# An antibody Fv against a Shewanellaceae orphan protein

The starting design is an antibody Fv that sits on a largely helical face of its target, an orphan protein from Shewanellaceae. The target sequence may represent only one domain.

Target: MRLPFYAALITIAISLLAGNATAHQQKEAYTSIVFNQRSGMLEIQHRFYLHDAEHAAQRVIDKNADLIGDPVSREAFAYYAISTFSMQNKQQQPLTLSYVGTELQGKYLWVYQETPISVDMEGFYLKMTALQELWSEQTNHINVERNKRVTSVRLHITDAWQYIGVPKTSE

Starting design: VH: EVQLLESGGGLVQPGGSLRLSCAASGFPFYYLRLSWVRQAPGKGLEWVSAITLIRGKTYYADSVKGRFTISRDNSKNTLYLQMNSLRDEDTAVYYCAKPLGPFALGDDLDWGQGTLVTVSS VL: DIQMTQSPSSLSASVGDRVTITCQASQDISDGLNWYQQRPGKAPKLLIFEADQLLTGVPSRFSGSGSGTDFTFTISSLQPEDIATYYCQQDKGNGDTFGQGTKLEIK

This is the structural model for those sequences.
Amino acid sequence: MRLPFYAALITIAISLLAGNATAHQQKEAYTSIVFNQRSGMLEIQHRFYLHDAEHAAQRVIDKNADLIGDPVSREAFAYYAISTFSMQNKQQQPLTLSYVGTELQGKYLWVYQETPISVDMEGFYLKMTALQELWSEQTNHINVERNKRVTSVRLHITDAWQYIGVPKTSE
Amino acid sequence: EVQLLESGGGLVQPGGSLRLSCAASGFPFYYLRLSWVRQAPGKGLEWVSAITLIRGKTYYADSVKGRFTISRDNSKNTLYLQMNSLRDEDTAVYYCAKPLGPFALGDDLDWGQGTLVTVSS
Amino acid sequence: DIQMTQSPSSLSASVGDRVTITCQASQDISDGLNWYQQRPGKAPKLLIFEADQLLTGVPSRFSGSGSGTDFTFTISSLQPEDIATYYCQQDKGNGDTFGQGTKLEIK
């Protein structure tokens, strides 16, 4: 069963609203990592601006990619996106992430992953490089949410693996 | 750790056949447009053929159309170029490539090191 | 196939010089033009895509411009490591045809 995650209101586009007439890309992506205690799953949601995603797909997958009209193109982009995202536990052991699917919503393309919650998830090492090989200005935002509390990091092309703490459960 | 490794080159007589292989690892192979590009000794680059999984299309340069066949085996993560009716002008180093992939930068290569095909009587 | 005409075929310049290479397409290719560098004995490397987009990790002395049929590649201040052959390539059509190449040498 694929239940849609609630899209958080995201204020990421502010810098692009102030852009000049030649700036047509947003150059930002948003990843939300949410503890779902009912399902026992850590839910991962990648949001891309559809224009940026289609532009990237035409460069790195196939120049004829069509994310709106072609489900095969969406799956190819999803595979690209999940290959650029990695998580490690605090001991730097890789987590196995399961692909769930994609969804078009307005001007966004969503890519979904999940992994089981384990008992000792105090923090993660994260790497999210999607689109950064094409555009050095690409900023990839990561939020980790547990119990209405959020920790955040911004990943730029110059960043490597970044540690992010999970909000504590005792409070 | 993207890798592209070409093999299957060698010496062959005019009119003969040869099959080139390109083994790929470290990237999602079967959703990508993949290409063969060749370079004759002392000459420039020449695009030869491309294949996409999206819509199952293959494309060929006019110089090889009807003689060469590009294909892939997704279970082996391998790209092929079947070359028939070979001619002297087909002598070249043959590269397999992700023609527009971002993995070409730094230590990761978008192109393999190539395999030499020599067509000579 | 879309033909790409590149000039000059060879070029000598001194370190610190501004170097310009041009490429002309046989038909309108919009911004579907890429620039490659091939050092002697090496496989080609992509420098610029979509006419003017510098690929990540490529030094800022490299640039590209143009649209339609006429395109320009520039090295703003030539360095010794820039000795190579440079190729334009179109990716608008079904094929991905290359220009003839420009061999760049240091005086």

Nothing here was measured: all structures and effects on binding come from a model. H: and L: mark the binder's heavy and light chains, and unprefixed residues belong to the target. Numbering is sequential along each chain and follows no antibody scheme.

In CDR-H1, H:Pro28 and H:Tyr31 rest on the helix carrying Tyr79, while H:Leu32 and H:Arg33 meet Ile61. CDR-H2 reaches Asp62, and CDR-H3 touches Val60. The light chain supplies salt bridges, from L:Asp91 to Arg59 and from L:Asp96 to Lys63. Each mutant is built on and compared with the reference, the best design up to that point.

## 1. H:Leu32, H:Pro102 and L:Gly93

Given H:leucine 32 to tyrosine, H:proline 102 to leucine and L:glycine 93 to serine together, the binder is predicted to bind better. This mutant becomes the reference.

The pose shifts. H:Leu32 lay against Ile61, whereas the tyrosine lies against Val60 and hydrogen bonds to Glu133, combining a nonpolar ring with a polar tip. H:102 in CDR-H3 moves from Val60 to Glu133 and Ile157. L:93 in CDR-L3 loses its backbone hydrogen bond to Lys63 and only grazes it.

Nearby, H:Tyr31 trades Ala76 for Tyr80 and Ser83, H:Pro28 leaves Tyr79, and the backbone hydrogen bond of H:Arg33 switches from Ile61 to Val60. No single mutation can be credited with the gain.

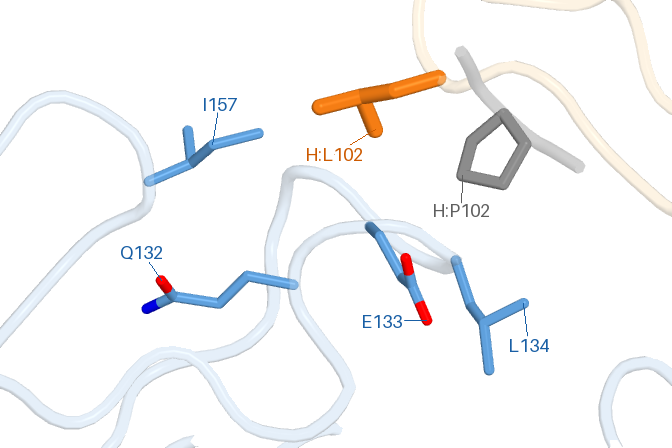
H:proline 102 to leucine near Glu133 and Ile157, with the old binder laid onto the new pose (old side chain gray, new one orange, target residues blue). Throughout, dashed lines are the polar contacts of just the one model drawn; the description keeps to bonds found in a majority of the models.

## 2. H:Arg33

Predicted affinity after H:arginine 33 to phenylalanine is far lower, and the reference stands.

This CDR-H1 arginine bonds backbone to backbone with Val60 and sits near the like charge of Lys63. Removing that repulsion might seem helpful, yet the mutant cannot be placed reliably on the target. A backbone bond does not require arginine, so the contacts do not explain the loss. The rigid ring may fit poorly where a flexible chain fits well.

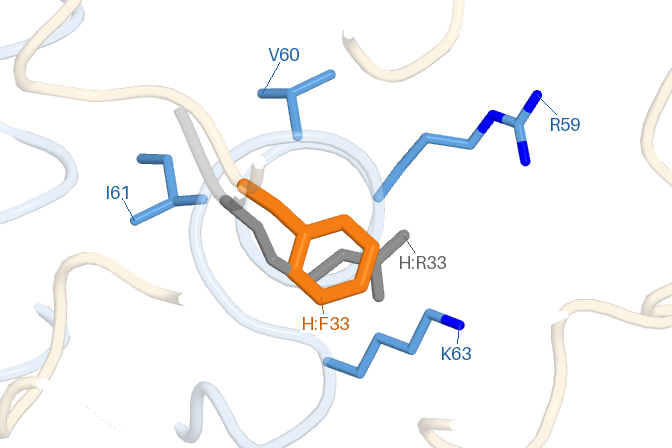
H:arginine 33 to phenylalanine, shown with Arg59, Val60, Ile61 and Lys63.

## 3. H:Thr52

After H:threonine 52 to serine, the binder is expected to bind more loosely, so threonine stays.

Both residues touch Asp62 from CDR-H2 and hydrogen bond to it. The mutant even adds contacts elsewhere, including a salt bridge from L:Asp96 to Lys63, which leaves the decline unexplained. Threonine's methyl group may help hold the hydroxyl or the loop in position.

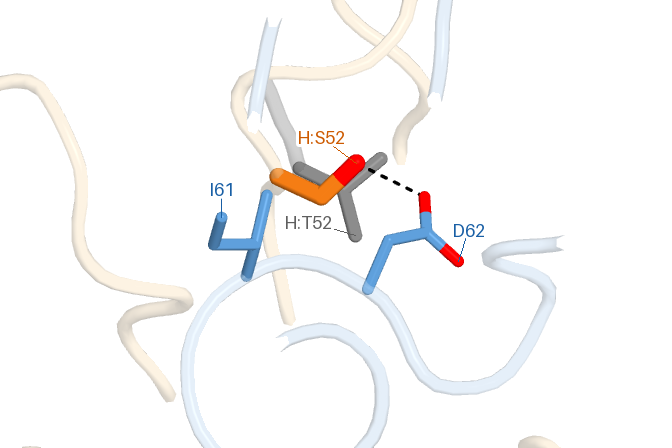
H:threonine 52 to serine beside Ile61 and Asp62.

## 4. H:Tyr32

For H:tyrosine 32 to lysine, computed affinity is far below that of the reference, and the mutation is dropped.

The tyrosine covers Val60 and hydrogen bonds to Glu133. Lysine could in principle pair with that glutamate, but no dependable pose emerges. Both tyrosine and the original leucine offer nonpolar bulk, which suggests that this spot needs it more than a complementary charge.

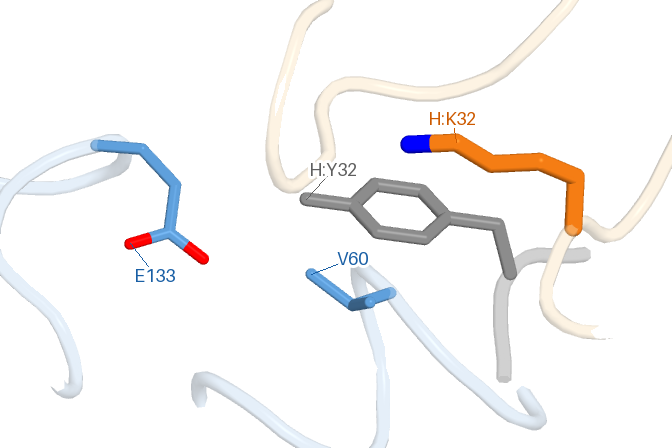
H:tyrosine 32 to lysine, with Val60 and Glu133.

## 5. H:Tyr31

With H:tyrosine 31 to glutamate, the binder is predicted to bind far worse. The reference is unchanged.

This CDR-H1 tyrosine lies along Tyr79, Tyr80 and Ser83, while the glutamate mutant's placement is uncertain. These helix residues are uncharged, so a carboxylate would probably shed water without finding a compensating partner.

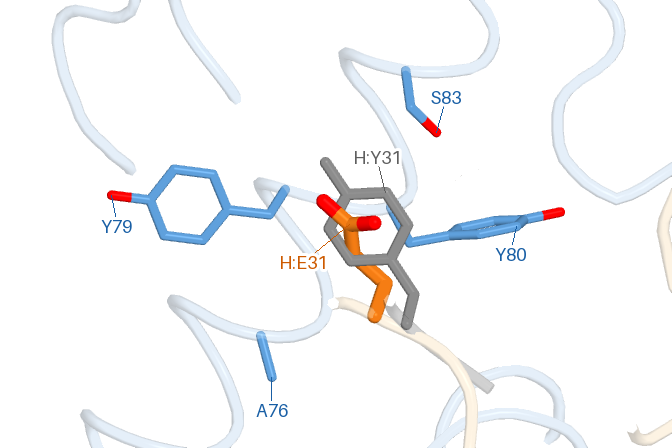
H:tyrosine 31 to glutamate by Ala76, Tyr79, Tyr80 and Ser83.

## 6. L:Phe49

Modelled affinity after L:phenylalanine 49 to tryptophan is about the same, and phenylalanine is retained.

This framework residue leans on Arg59. The larger ring keeps that contact and extends to Leu134 and Trp135. However, L:Glu50 loses its salt bridge with Arg59, and H:Arg33 now sits near that same positive residue. The added nonpolar contact may be offset by poorer electrostatics.

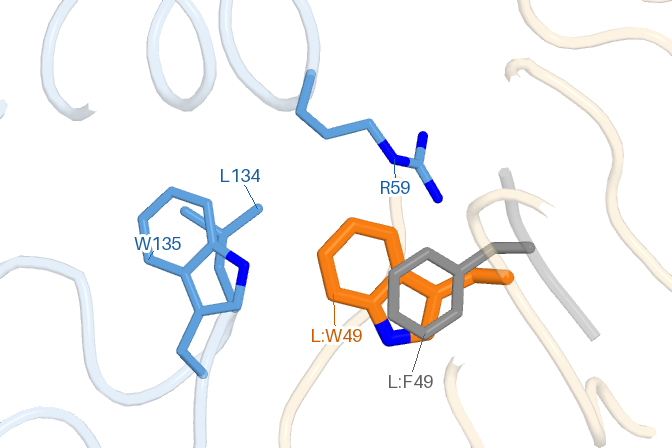
L:phenylalanine 49 to tryptophan, with Arg59, Leu134 and Trp135.

## 7. H:Leu102

After H:leucine 102 to isoleucine, the binder is expected to bind much as before. Leucine stays.

Leucine rests against Glu133 and Ile157, while its isomer only brushes Gln132 and Glu133. Since the looser fit costs little, the exact shape of this side chain seems of minor importance.

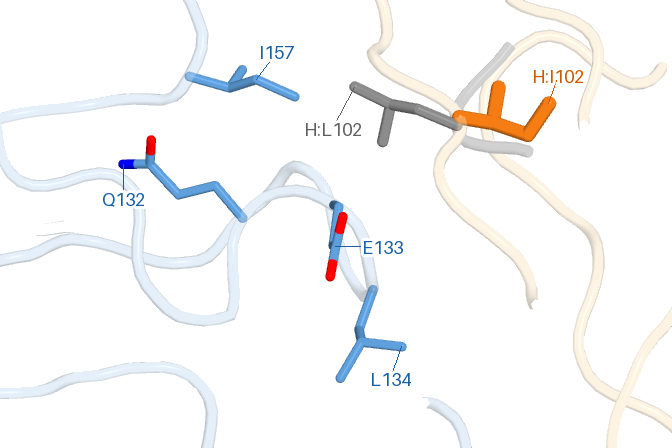
H:leucine 102 to isoleucine near Gln132, Glu133, Leu134 and Ile157.

## 8. H:Tyr31

For H:tyrosine 31 to lysine, predicted affinity falls far short of the reference, and the mutant is set aside.

The tyrosine's contacts with Tyr79, Tyr80 and Ser83 give way to a complex that cannot be modelled with confidence. Glutamate fared similarly, so this neutral patch appears to disfavor charge of either sign.

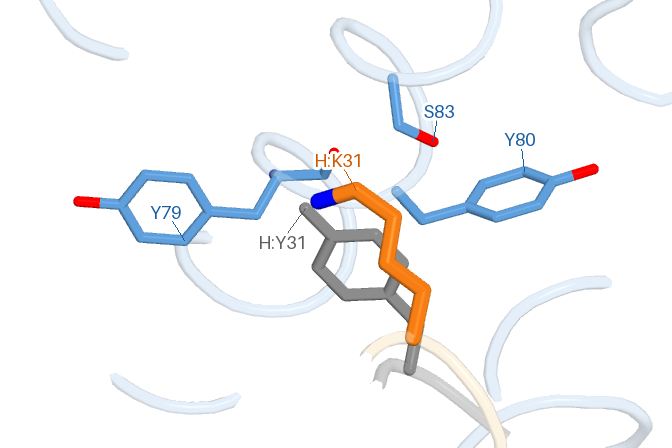
H:tyrosine 31 to lysine near Tyr79, Tyr80 and Ser83, with the mutant laid onto the earlier design's pose.

## 9. H:Ile54

Given H:isoleucine 54 to threonine, the binder is predicted to bind far worse, so isoleucine remains.

From CDR-H2, the isoleucine nestles among Ile61, Asp62, Ala65, Ser73 and Ala76, between a target loop and a helix. With threonine, no reliable binding position is found. It has similar branching but is shorter and polar, and probably fills this largely nonpolar recess poorly.

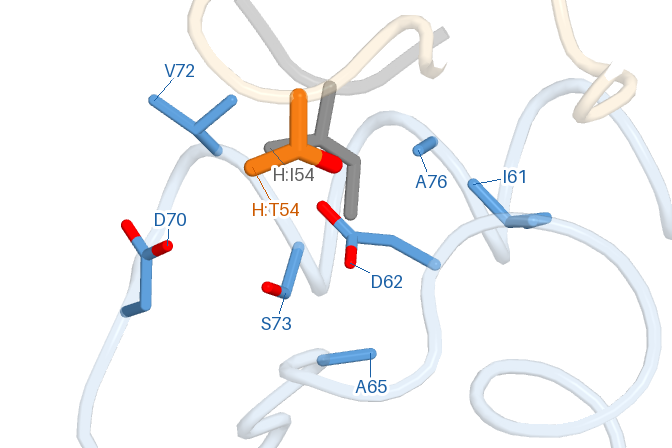
H:isoleucine 54 to threonine among Ile61, Asp62, Ala65, Ser73 and Ala76.

## 10. L:Thr56

Computed affinity after L:threonine 56 to asparagine is essentially unchanged, and the reference stands.

Both side chains merely skim Ser136 from CDR-L2. At this edge of the interface, one small polar residue apparently serves as well as another.

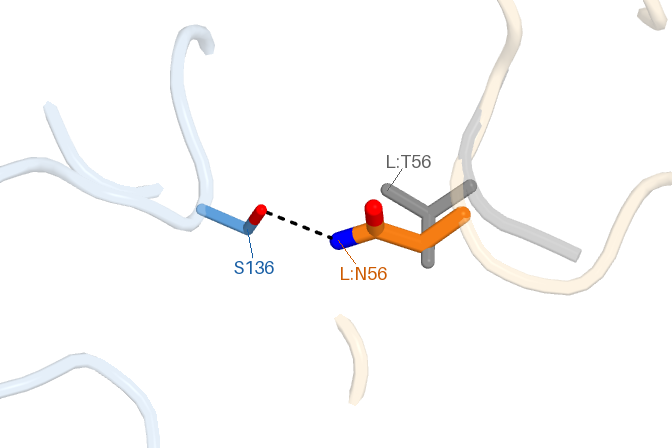
L:threonine 56 to asparagine beside Ser136.

## 11. H:Gly101

After H:glycine 101 to valine, the binder is expected to bind more tightly. The mutant becomes the reference.

Glycine has no consistent contact with the target, and valine only grazes Glu133. Its neighbor H:Leu102, however, gains contact with Leu134. The benefit may be indirect, with valine restricting the CDR-H3 backbone and settling the loop against the target.

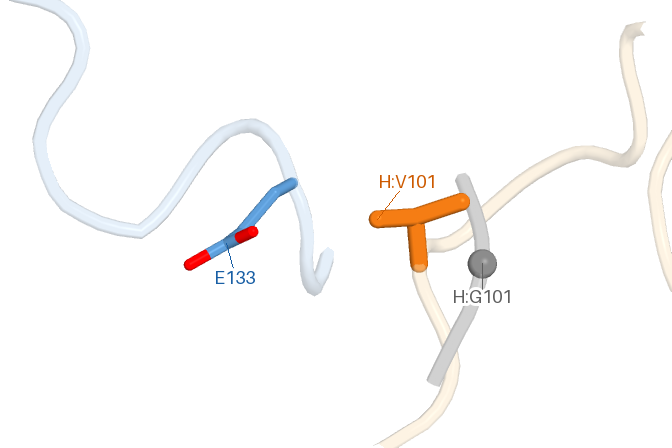
H:glycine 101 to valine next to Glu133.

## 12. H:Tyr31

For H:tyrosine 31 to threonine, predicted affinity is higher than the reference's, and the mutation is carried forward.

Threonine keeps contact with Tyr79 and Tyr80 but gives up Ser83. H:Tyr30 now reaches Tyr79 and L:Asp91 meets Lys63, while H:Leu53 leaves Ile61. An aromatic ring is evidently not required here. Unlike glutamate and lysine, threonine is neutral, and its small size may let the neighboring tyrosine approach the helix.

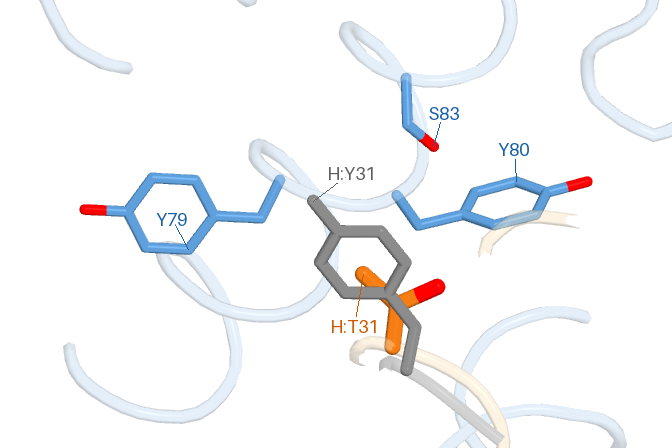
H:tyrosine 31 to threonine, with Tyr79, Tyr80 and Ser83.

## 13. L:Thr56

With L:threonine 56 to tyrosine, the binder is predicted to bind worse, so threonine is kept.

Where threonine skims Ser136, tyrosine reaches Ile157, but L:Asp91 loses its contact with Lys63. As asparagine was tolerated, bulk is a plausible cause: the ring may nudge the light chain out of place.

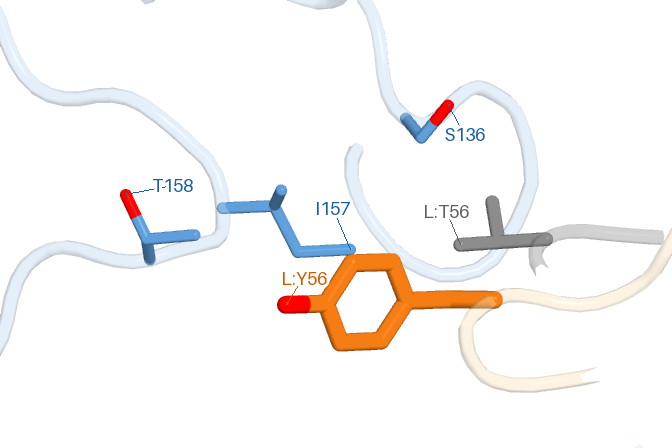
L:threonine 56 to tyrosine near Ser136, Ile157 and Thr158.

## 14. H:Leu100

Modelled affinity after H:leucine 100 to alanine is higher, making this mutant the reference.

The leucine presses against Arg59 and Leu134. Alanine gives up that packing and forms a backbone hydrogen bond to Arg59. Trimming the side chain probably lets the CDR-H3 main chain come close enough to bond.

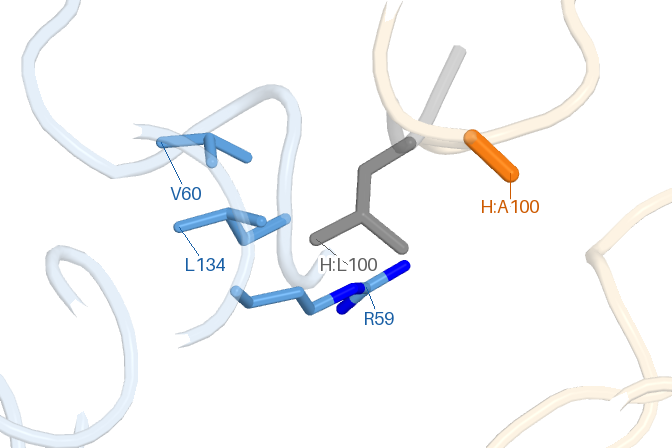
H:leucine 100 to alanine, shown with Arg59, Val60 and Leu134.

## 15. H:Arg55

After H:arginine 55 to alanine, the binder is expected to bind more loosely. Arginine stays.

This CDR-H2 arginine forms a salt bridge with Asp70 and lies along Val72. Alanine loses the charge pair and only just reaches Val72. H:Val101 gains a backbone hydrogen bond to Arg59, but that apparently does not make up the difference.

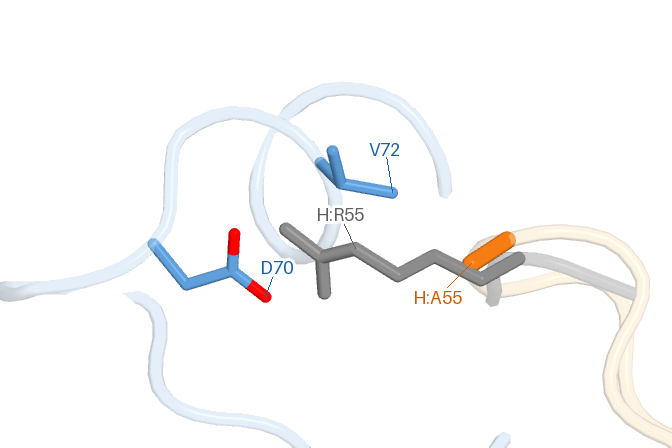
H:arginine 55 to alanine by Asp70 and Val72.

## The final design

The best design is mutant 14, which is predicted to bind far better than the start and has a confidently modelled interface. It carries H:Thr31, H:Tyr32, H:Ala100, H:Val101, H:Leu102 and L:Ser93.

Final design: VH: EVQLLESGGGLVQPGGSLRLSCAASGFPFYTYRLSWVRQAPGKGLEWVSAITLIRGKTYYADSVKGRFTISRDNSKNTLYLQMNSLRDEDTAVYYCAKPAVLFALGDDLDWGQGTLVTVSS VL: DIQMTQSPSSLSASVGDRVTITCQASQDISDGLNWYQQRPGKAPKLLIFEADQLLTGVPSRFSGSGSGTDFTFTISSLQPEDIATYYCQQDKSNGDTFGQGTKLEIK

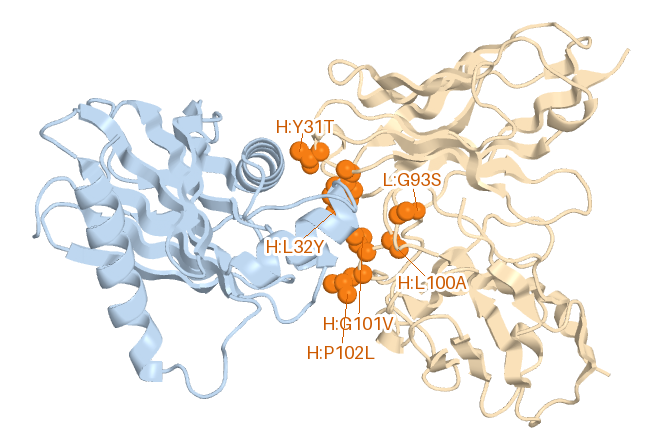
The final complex, with the target pale blue, the binder pale orange and side chains that differ from the start as orange spheres.

## What the target wants

The predictions favor an interface carried mainly by the heavy chain. CDR-H1 does best with a small neutral residue at H:31 against Tyr79 and Tyr80, tyrosine at H:32 spanning Val60 and Glu133, and arginine retained at H:33. In CDR-H2, they favor threonine at H:52 by Asp62, nonpolar isoleucine at H:54 in the recess near Ile61 and Ala76, and arginine at H:55 opposite Asp70.

In CDR-H3, the preference is for alanine at H:100, bonding through its backbone to Arg59, and valine at H:101. Leucine at H:102 ends up against Glu133, Leu134 and Trp135, though isoleucine did about as well when tried. The light chain adds polar contacts with His55, Asp62 and Lys63, and an aromatic residue at L:49 against Arg59.

The predictions argue against charge at H:31, lysine at H:32, phenylalanine at H:33, shortening H:52, H:54 or H:55, and a bulky ring at L:56. Added contact alone does not reliably improve predicted binding, and a smaller side chain can help where it seems to let a loop sit closer.